Client: The target is a GCN5-related N-acetyltransferase from Alteromonadales.

Target sequence: MLTNKWGSAPDLKWWRFDALDVHQLYAVLRLREQVFMLEQNSLYEELDNLDQQSEHLLATADGELMGYLRLLAPAVGPVKLGRIVLAKAARGTGLGPTLIREGLARAASQYPSRPVKISAQLALKDYYGQFGFVGTSEPYDDGGVLHLDMVKAAE

Starting binder: MTEEKKEFIKLMKEMFKYFRKMGPETFEEFHKWLAEEKGLNAEDLSYKELKKYFKEFKELKAQ

In silico complex, binder last:
């Protein structure tokens, strides 16, 4: 459990889309758009119509959204983790690895025997490798940033 | 509730399209304007309030 400088550890909770209220959803979408648009200059459509069928991990402290991860389990194929973002104040605190480990734990619990896939920025390949992800594609351009597919085998 | 959330997502798509066109800093400028000029936190607004203030902000920027 992470402890911020205010003495509060972030609370991590999974939400189905229907359980999110519009205020939580606004905070999530604001954080995702801010990171992709403002910080990464991403040119692709951030709202892909898949949020409605996804599970949403929100990390909050003192009423503030500090981090987020989306889990999407299609009818067939791997479970997908994505939209992994941290508020600036939460970066460098260990929350990123915590979100990824929680996403992997959720996938293993809810979707046993299915591998987990990400579309990772190429520059972060070694970072995701620490969690057991292995590259499975050639690099490709996605919104102006090189990415590759990475998969963690089912446990 | 399902219809309100559906309309909310539609509004968010419209807002993101607008703010991306105007420049990356404009989205946070909207939030600053709400706080400083209206005394409001966007994350606390209802769908109808958000829609109203987004329209007002666009009209201000068009001047």

Consultant: All structures and changes in binding discussed here are computed rather than measured.

Client: The first mutant changes binder lysine 5 to aspartate and methionine 12 to histidine. Lys5 hydrogen-bonds to the target backbone at Phe17, Asp18 and Leu20, while Met12 rests against target Tyr26 and Leu29.

Consultant: This is predicted to be severely damaging, and the binder cannot be placed reliably. Both edits bring polar groups to largely hydrophobic surface, which may explain it.

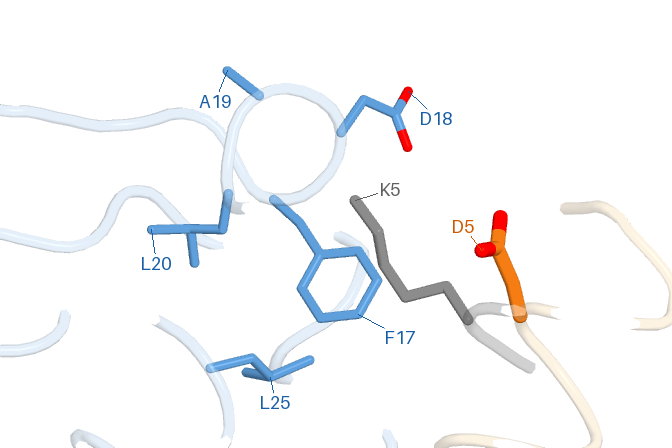
Lysine 5 to aspartate, overlaid on the earlier pose near target Phe17, Asp18 and Leu20, with the old side chain gray, the new orange and the target blue. The close-ups each come from a single predicted structure, whose polar contacts are dashed; the discussion ignores those that don't recur across predictions.

Client: What about methionine 12 to proline with glutamate 43 to lysine? Binder Glu43 forms a salt bridge with target Arg30.

Consultant: The calculation strongly disfavors them and finds no dependable binding position. Proline could disrupt the first helix, and lysine would face a like charge.

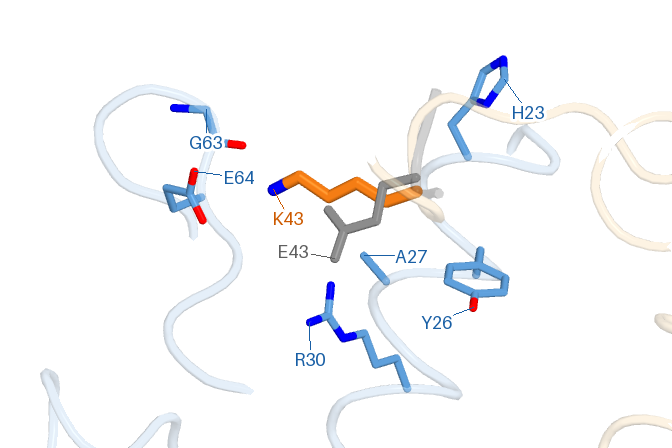
Glutamate 43 to lysine, overlaid on the earlier pose near target His23 and Arg30.

Client: Take phenylalanine 8 to methionine, phenylalanine 27 to leucine and alanine 42 to serine. On the target, Phe8 covers Val22, Leu25 and Tyr26, Phe27 meets Arg30 and Glu33, and Ala42 touches Tyr26.

Consultant: Together they are computed to be very unfavorable. Met8 keeps only Tyr26, and Leu27 shifts to target Met37. Ser42 hydrogen-bonds to Tyr26 and Arg30, but that seemingly cannot offset the lost packing.

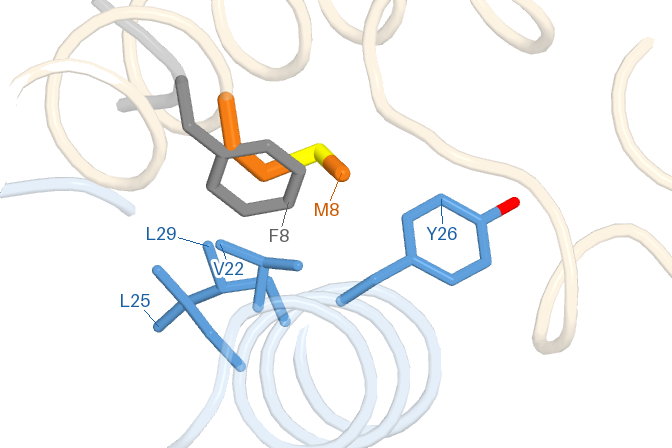
Phenylalanine 8 to methionine, beside target Val22, Leu25 and Tyr26.

Client: Suppose phenylalanine 8 to methionine comes with phenylalanine 16 to tyrosine. Binder Phe16 lies against target Leu29, Glu33 and Leu47.

Consultant: That is predicted to be deleterious. Tyr16 keeps those neighbors and adds a hydrogen bond to the Leu29 backbone. Met8 only grazes target Val22 and Tyr26, so it is the likelier cause.

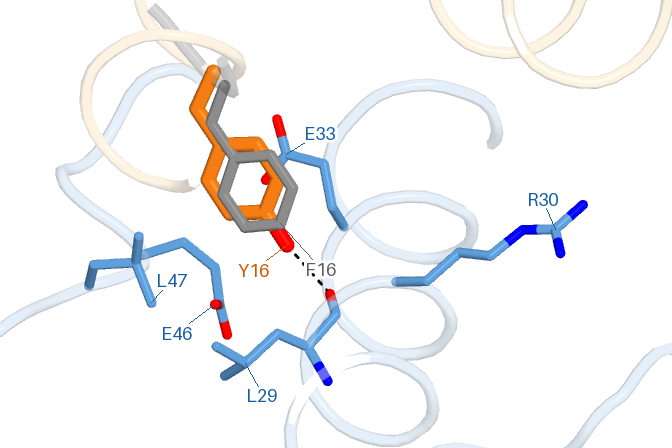
Phenylalanine 16 to tyrosine, among target Leu29, Glu33 and Leu47.

Client: And phenylalanine 8 to methionine with arginine 20 to glutamine and proline 24 to aspartate? Binder Arg20 pairs with target Glu33 and bonds to the Tyr44 backbone; Pro24 touches target Met37 and Leu38.

Consultant: The calculation disfavors this too. Gln20 has a hydrogen bond in place of the salt bridge and loses the backbone link. Asp24 retains only Leu38, and Met8 only target Val22. Any of these losses could contribute.

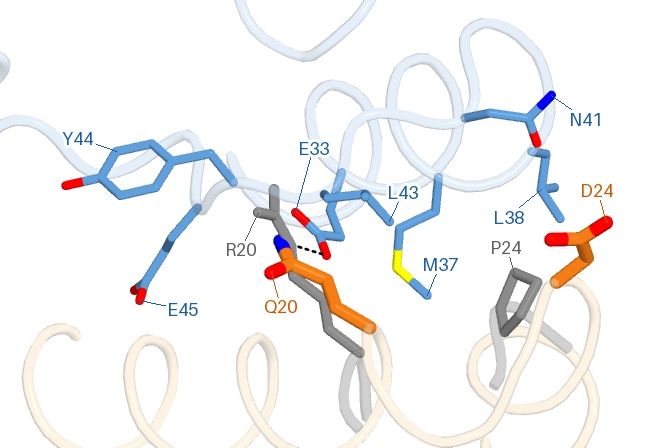
Arginine 20 to glutamine and proline 24 to aspartate, near target Glu33, Met37 and Leu38.

Client: How about phenylalanine 8 to tyrosine and lysine 13 to glutamine? Binder Lys13 touches target Leu47 and hydrogen-bonds to Asn49.

Consultant: They are predicted to be highly damaging. Gln13 loses the hydrogen bond, and Tyr8 keeps target Val22 but leaves Leu25 and Tyr26. Its hydroxyl may suit that hydrophobic patch poorly.

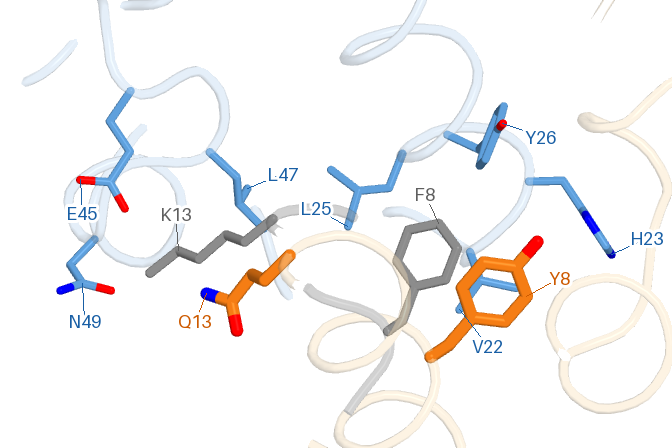
Phenylalanine 8 to tyrosine and lysine 13 to glutamine, near target Val22, Leu25, Leu47 and Asn49.

Client: Consider phenylalanine 8 to leucine and isoleucine 9 to leucine. Binder Ile9 contacts target Phe17 and Leu25.

Consultant: The pair is predicted to be advantageous and becomes the best design so far. Leu8 covers target Val22, Leu25 and Tyr26, as the ring did, while Leu9 meets Leu25 and Gln52. Leucine is hydrophobic and suits a helix, so the fit may be easier, though neither edit can be credited alone.

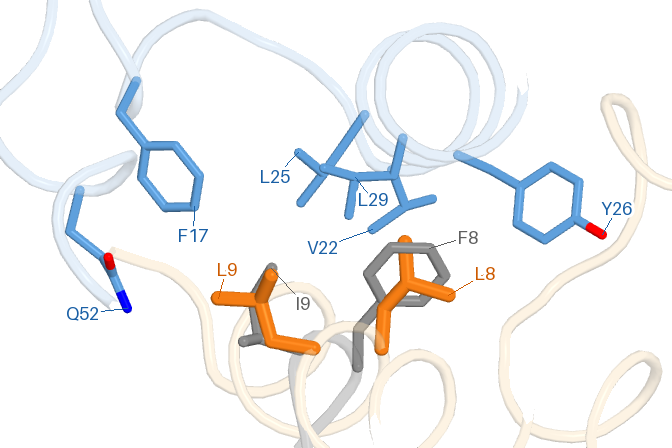
Phenylalanine 8 and isoleucine 9 to leucine, beside target Val22, Leu25, Tyr26 and Gln52.

Client: On that design, what of lysine 5 to valine and phenylalanine 16 to arginine? Lys5 still has its bonds to the target backbone, and Phe16 its target leucines.

Consultant: A strongly unfavorable change is computed. Val5 reaches only target Phe17. Arg16 gains a salt bridge to target Glu33 but leaves Leu29 and Leu47. Valine may be too short to replace what lysine provided.

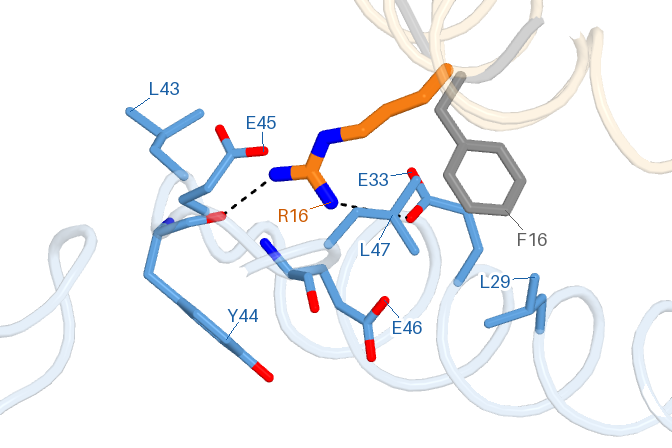
Phenylalanine 16 to arginine, near target Leu29, Glu33 and Leu47.

Client: At those positions, what about lysine 5 to leucine and phenylalanine 16 to valine?

Consultant: These are predicted to be neutral and are not kept. Leu5 spreads over target Phe17, Asp18, Leu20, Asp21, Val22 and Leu25, perhaps compensating for the lost hydrogen bonds. Val16 touches only target Glu33, but binder Leu9 and Met12 take over Leu29 and Leu47.

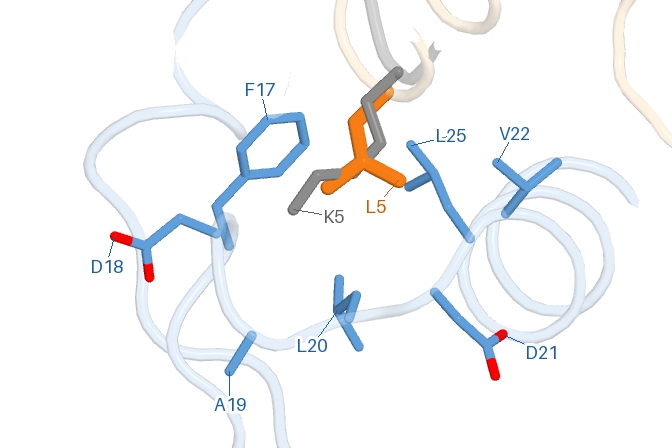
Lysine 5 to leucine, beside target Phe17, Leu20, Val22 and Leu25.

Client: Next are glutamate 4 to lysine and leucine 8 to proline. Both original residues touch target Val22, and Leu8 also Leu25 and Tyr26.

Consultant: The calculation disfavors them. Lys4 makes no lasting contact and Pro8 keeps only Val22. Proline probably covers too little and strains the helix.

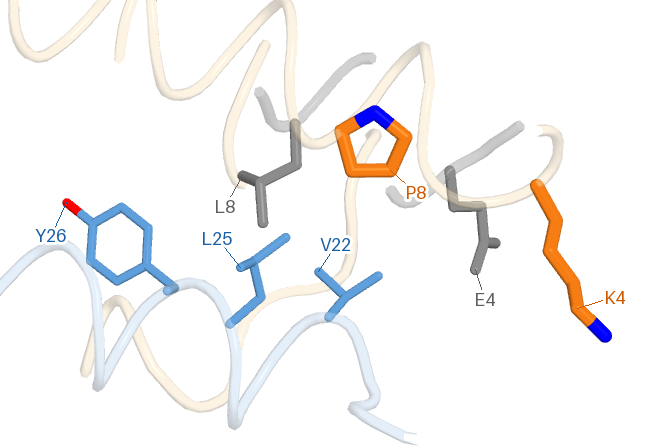
Leucine 8 to proline and glutamate 4 to lysine, near target Val22, Leu25 and Tyr26.

Client: And glutamate 4 to aspartate, leucine 8 to valine and glutamate 43 to proline? Besides pairing with target Arg30, Glu43 bonds through its backbone to target His23.

Consultant: That combination is predicted to be very deleterious. Pro43 keeps the backbone bond but loses the salt bridge, Val8 misses target Tyr26, and Asp4 hardly reaches Val22. The shorter side chains appear to leave the surface poorly covered.

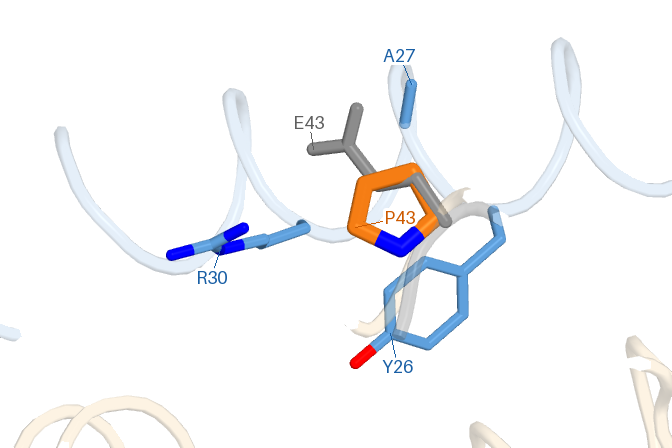
Glutamate 43 to proline, beside target Tyr26, Ala27 and Arg30.

Client: Suppose lysine 5 to leucine and phenylalanine 16 to valine return with glutamate 28 to aspartate. Binder Glu28 pairs with target Arg30 and hydrogen-bonds to Gln34.

Consultant: This is computed to be favorable, and all three edits enter the best design so far. Leu5 and Val16 sit much as before. Since that pair was neutral, Asp28 makes the difference in this setting. Yet it trades its polar links for contact with target Leu38, and binder Arg20 loses its salt bridge, so the contacts do not explain the gain.

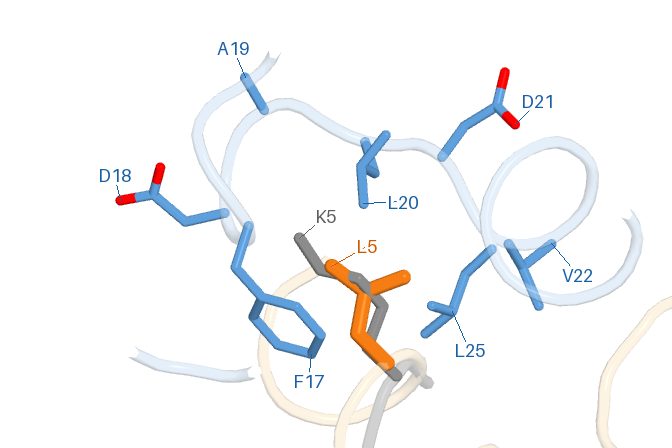
Lysine 5 to leucine, near target Phe17, Asp18, Leu20 and Leu25.

Client: Now glutamate 4 to arginine and arginine 20 to serine? Glu4 touches target Val22, while Arg20 lies along target Met37 and bonds to the Ser42 backbone.

Consultant: They are strongly disfavored by the calculation, leaving the binder's placement uncertain. Serine is probably too short for arginine's contacts, though Arg4 may also contribute.

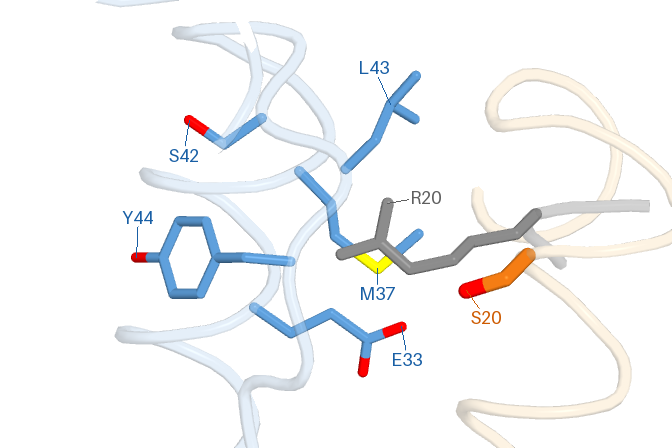
Arginine 20 to serine, near target Met37 and Ser42.

Client: What about glutamate 7 to lysine and aspartate 44 to asparagine? Binder Glu7 has no persistent target contact, and Asp44 just brushes target His23.

Consultant: The pair is predicted to be beneficial and is carried forward. Neither position gains a contact, but binder Lys13 now pairs with target Glu45, and Met12 regains target Tyr26 while leaving Glu33. A less negative binder may suit the acidic target surface nearby, though that is an inference.

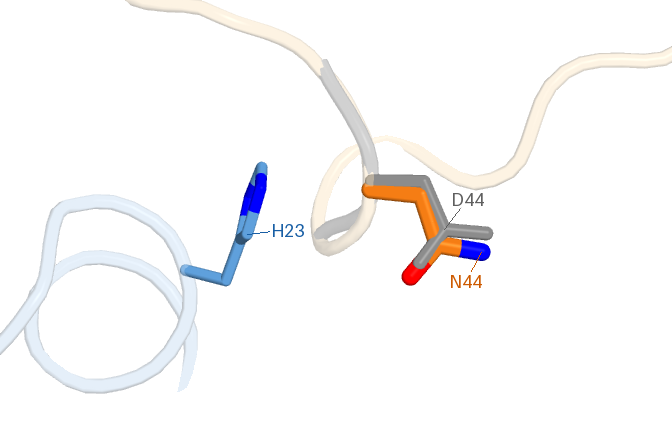
Aspartate 44 to asparagine, beside target His23.

Client: Take lysine 13 to glutamate, arginine 20 to glutamate and proline 24 to threonine. On the target, Lys13 engages Glu45, Leu47 and Asn49, Arg20 Met37 and Ser42, and Pro24 Leu38.

Consultant: An unfavorable result is computed. Glu13 only skims Leu47, and Glu20 moves to target Leu43, although Thr24 adds Met37. The charge reversals remove polar links and plausibly repel the target's acidic residues.

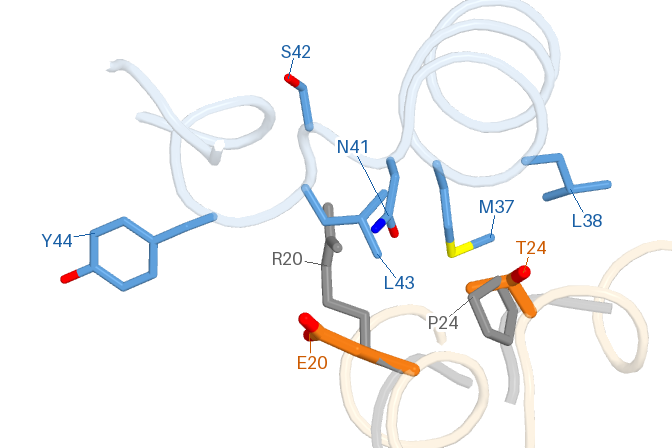
Proline 24 to threonine and arginine 20 to glutamate, near target Met37, Leu38 and Leu43.

Client: How do phenylalanine 27 to tryptophan and asparagine 44 to glutamate fare? Phe27 now spans target Arg30, Glu33, Met37 and Leu38, while Asn44 grazes His23.

Consultant: They are predicted to be damaging. Both keep the same neighbors, but binder Lys13 loses its salt bridge to target Glu45. Extra bulk or restored negative charge might be responsible; the contacts do not settle it.

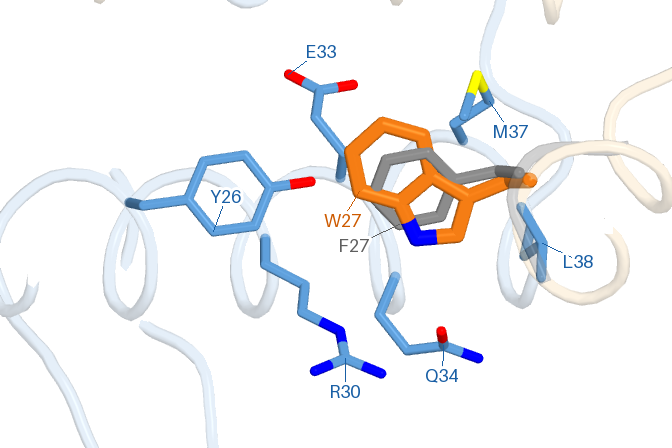
Phenylalanine 27 to tryptophan, among target Arg30, Glu33, Met37 and Leu38.

Client: And phenylalanine 27 to isoleucine with alanine 42 to arginine, where binder Ala42 sits against target Tyr26?

Consultant: The calculation heavily disfavors this, and no convincing complex emerges. Isoleucine may not span the ring's site, and arginine could crowd Tyr26 or repel target Arg30.

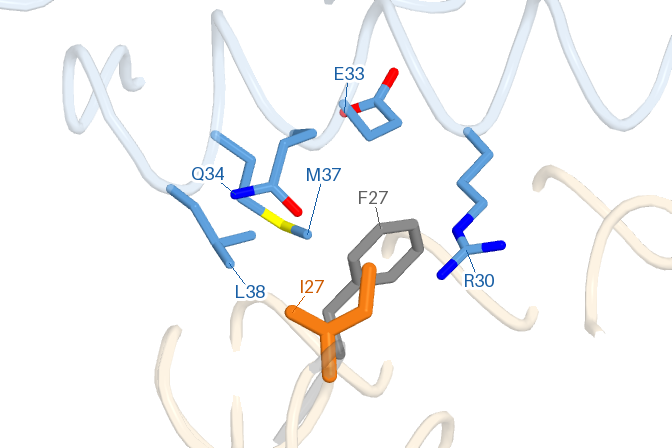
Phenylalanine 27 to isoleucine, overlaid on the earlier pose near target Arg30, Glu33 and Met37.

Client: What of leucine 8 to phenylalanine and glutamate 43 to glutamine? Leu8 covers target Val22, Leu25 and Tyr26, and Glu43 still pairs with Arg30.

Consultant: These are predicted to be markedly deleterious. Gln43 loses Arg30. Phe8 keeps leucine's contacts, but binder Leu5 and Leu9 come off target Leu25. Both the missing charge and crowding by the ring could matter.

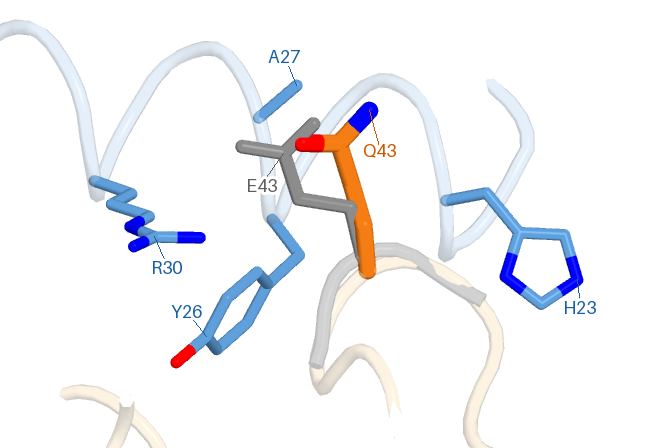
Glutamate 43 to glutamine, near target His23, Ala27 and Arg30.

Client: Consider methionine 12 to isoleucine and histidine 31 to aspartate. Met12 contacts target Tyr26, Leu29 and Leu47, while His31 hydrogen-bonds to Tyr26 and rests against Arg30.

Consultant: The result is computed to be highly unfavorable, with no trustworthy arrangement on the target. Branched isoleucine may lack methionine's flexible reach, and aspartate has no ring to lay against Tyr26.

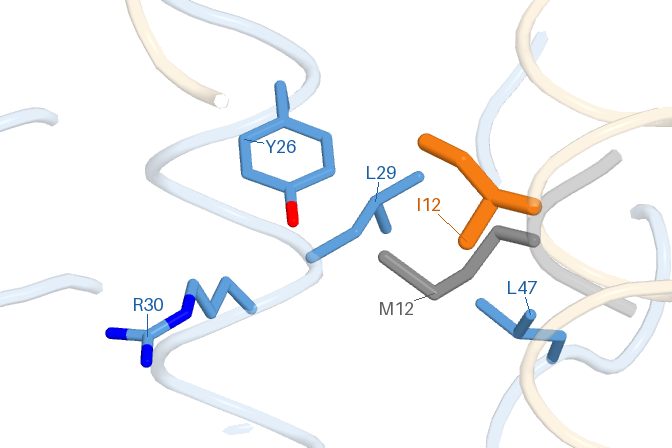
Methionine 12 to isoleucine, overlaid on the earlier pose near target Tyr26, Leu29 and Leu47.

Client: Which design is best overall?

Consultant: The one with Leu5, Lys7, Leu8, Leu9, Val16, Asp28 and Asn44. It is predicted to bind far better than the start, with a confidently modelled interface.

Final binder: MTEELKKLLKLMKEMVKYFRKMGPETFDEFHKWLAEEKGLNAENLSYKELKKYFKEFKELKAQ

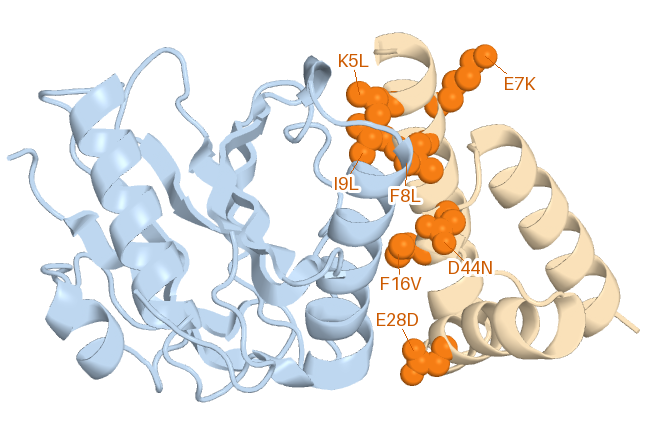
The whole final complex, with the target pale blue, the binder pale orange and side chains that differ from the start as orange spheres.

Client: What does this target want from a binder?

Consultant: The predictions favor leucines at binder positions 5, 8 and 9 and methionine at 12, covering target Phe17, Val22, Leu25, Tyr26 and Leu29. With that coverage, valine suffices at 16. Binder Phe27 spans target Arg30 to Leu38, with Asp28 beside it, while His31 and a small Ala42 meet Tyr26.

They also favor binder Glu43 opposite target Arg30, long basic side chains at 13 and 20 facing the target loop from Ser42 to Asn49, and less negative charge across binder positions 7 and 44.

They disfavor proline within the first helix, polar groups on the hydrophobic patch, replacing Phe27 and losing Glu43's charge, and an added hydrogen bond does not guarantee a gain. Because the edits come in groups, most of these preferences remain inferences about individual positions.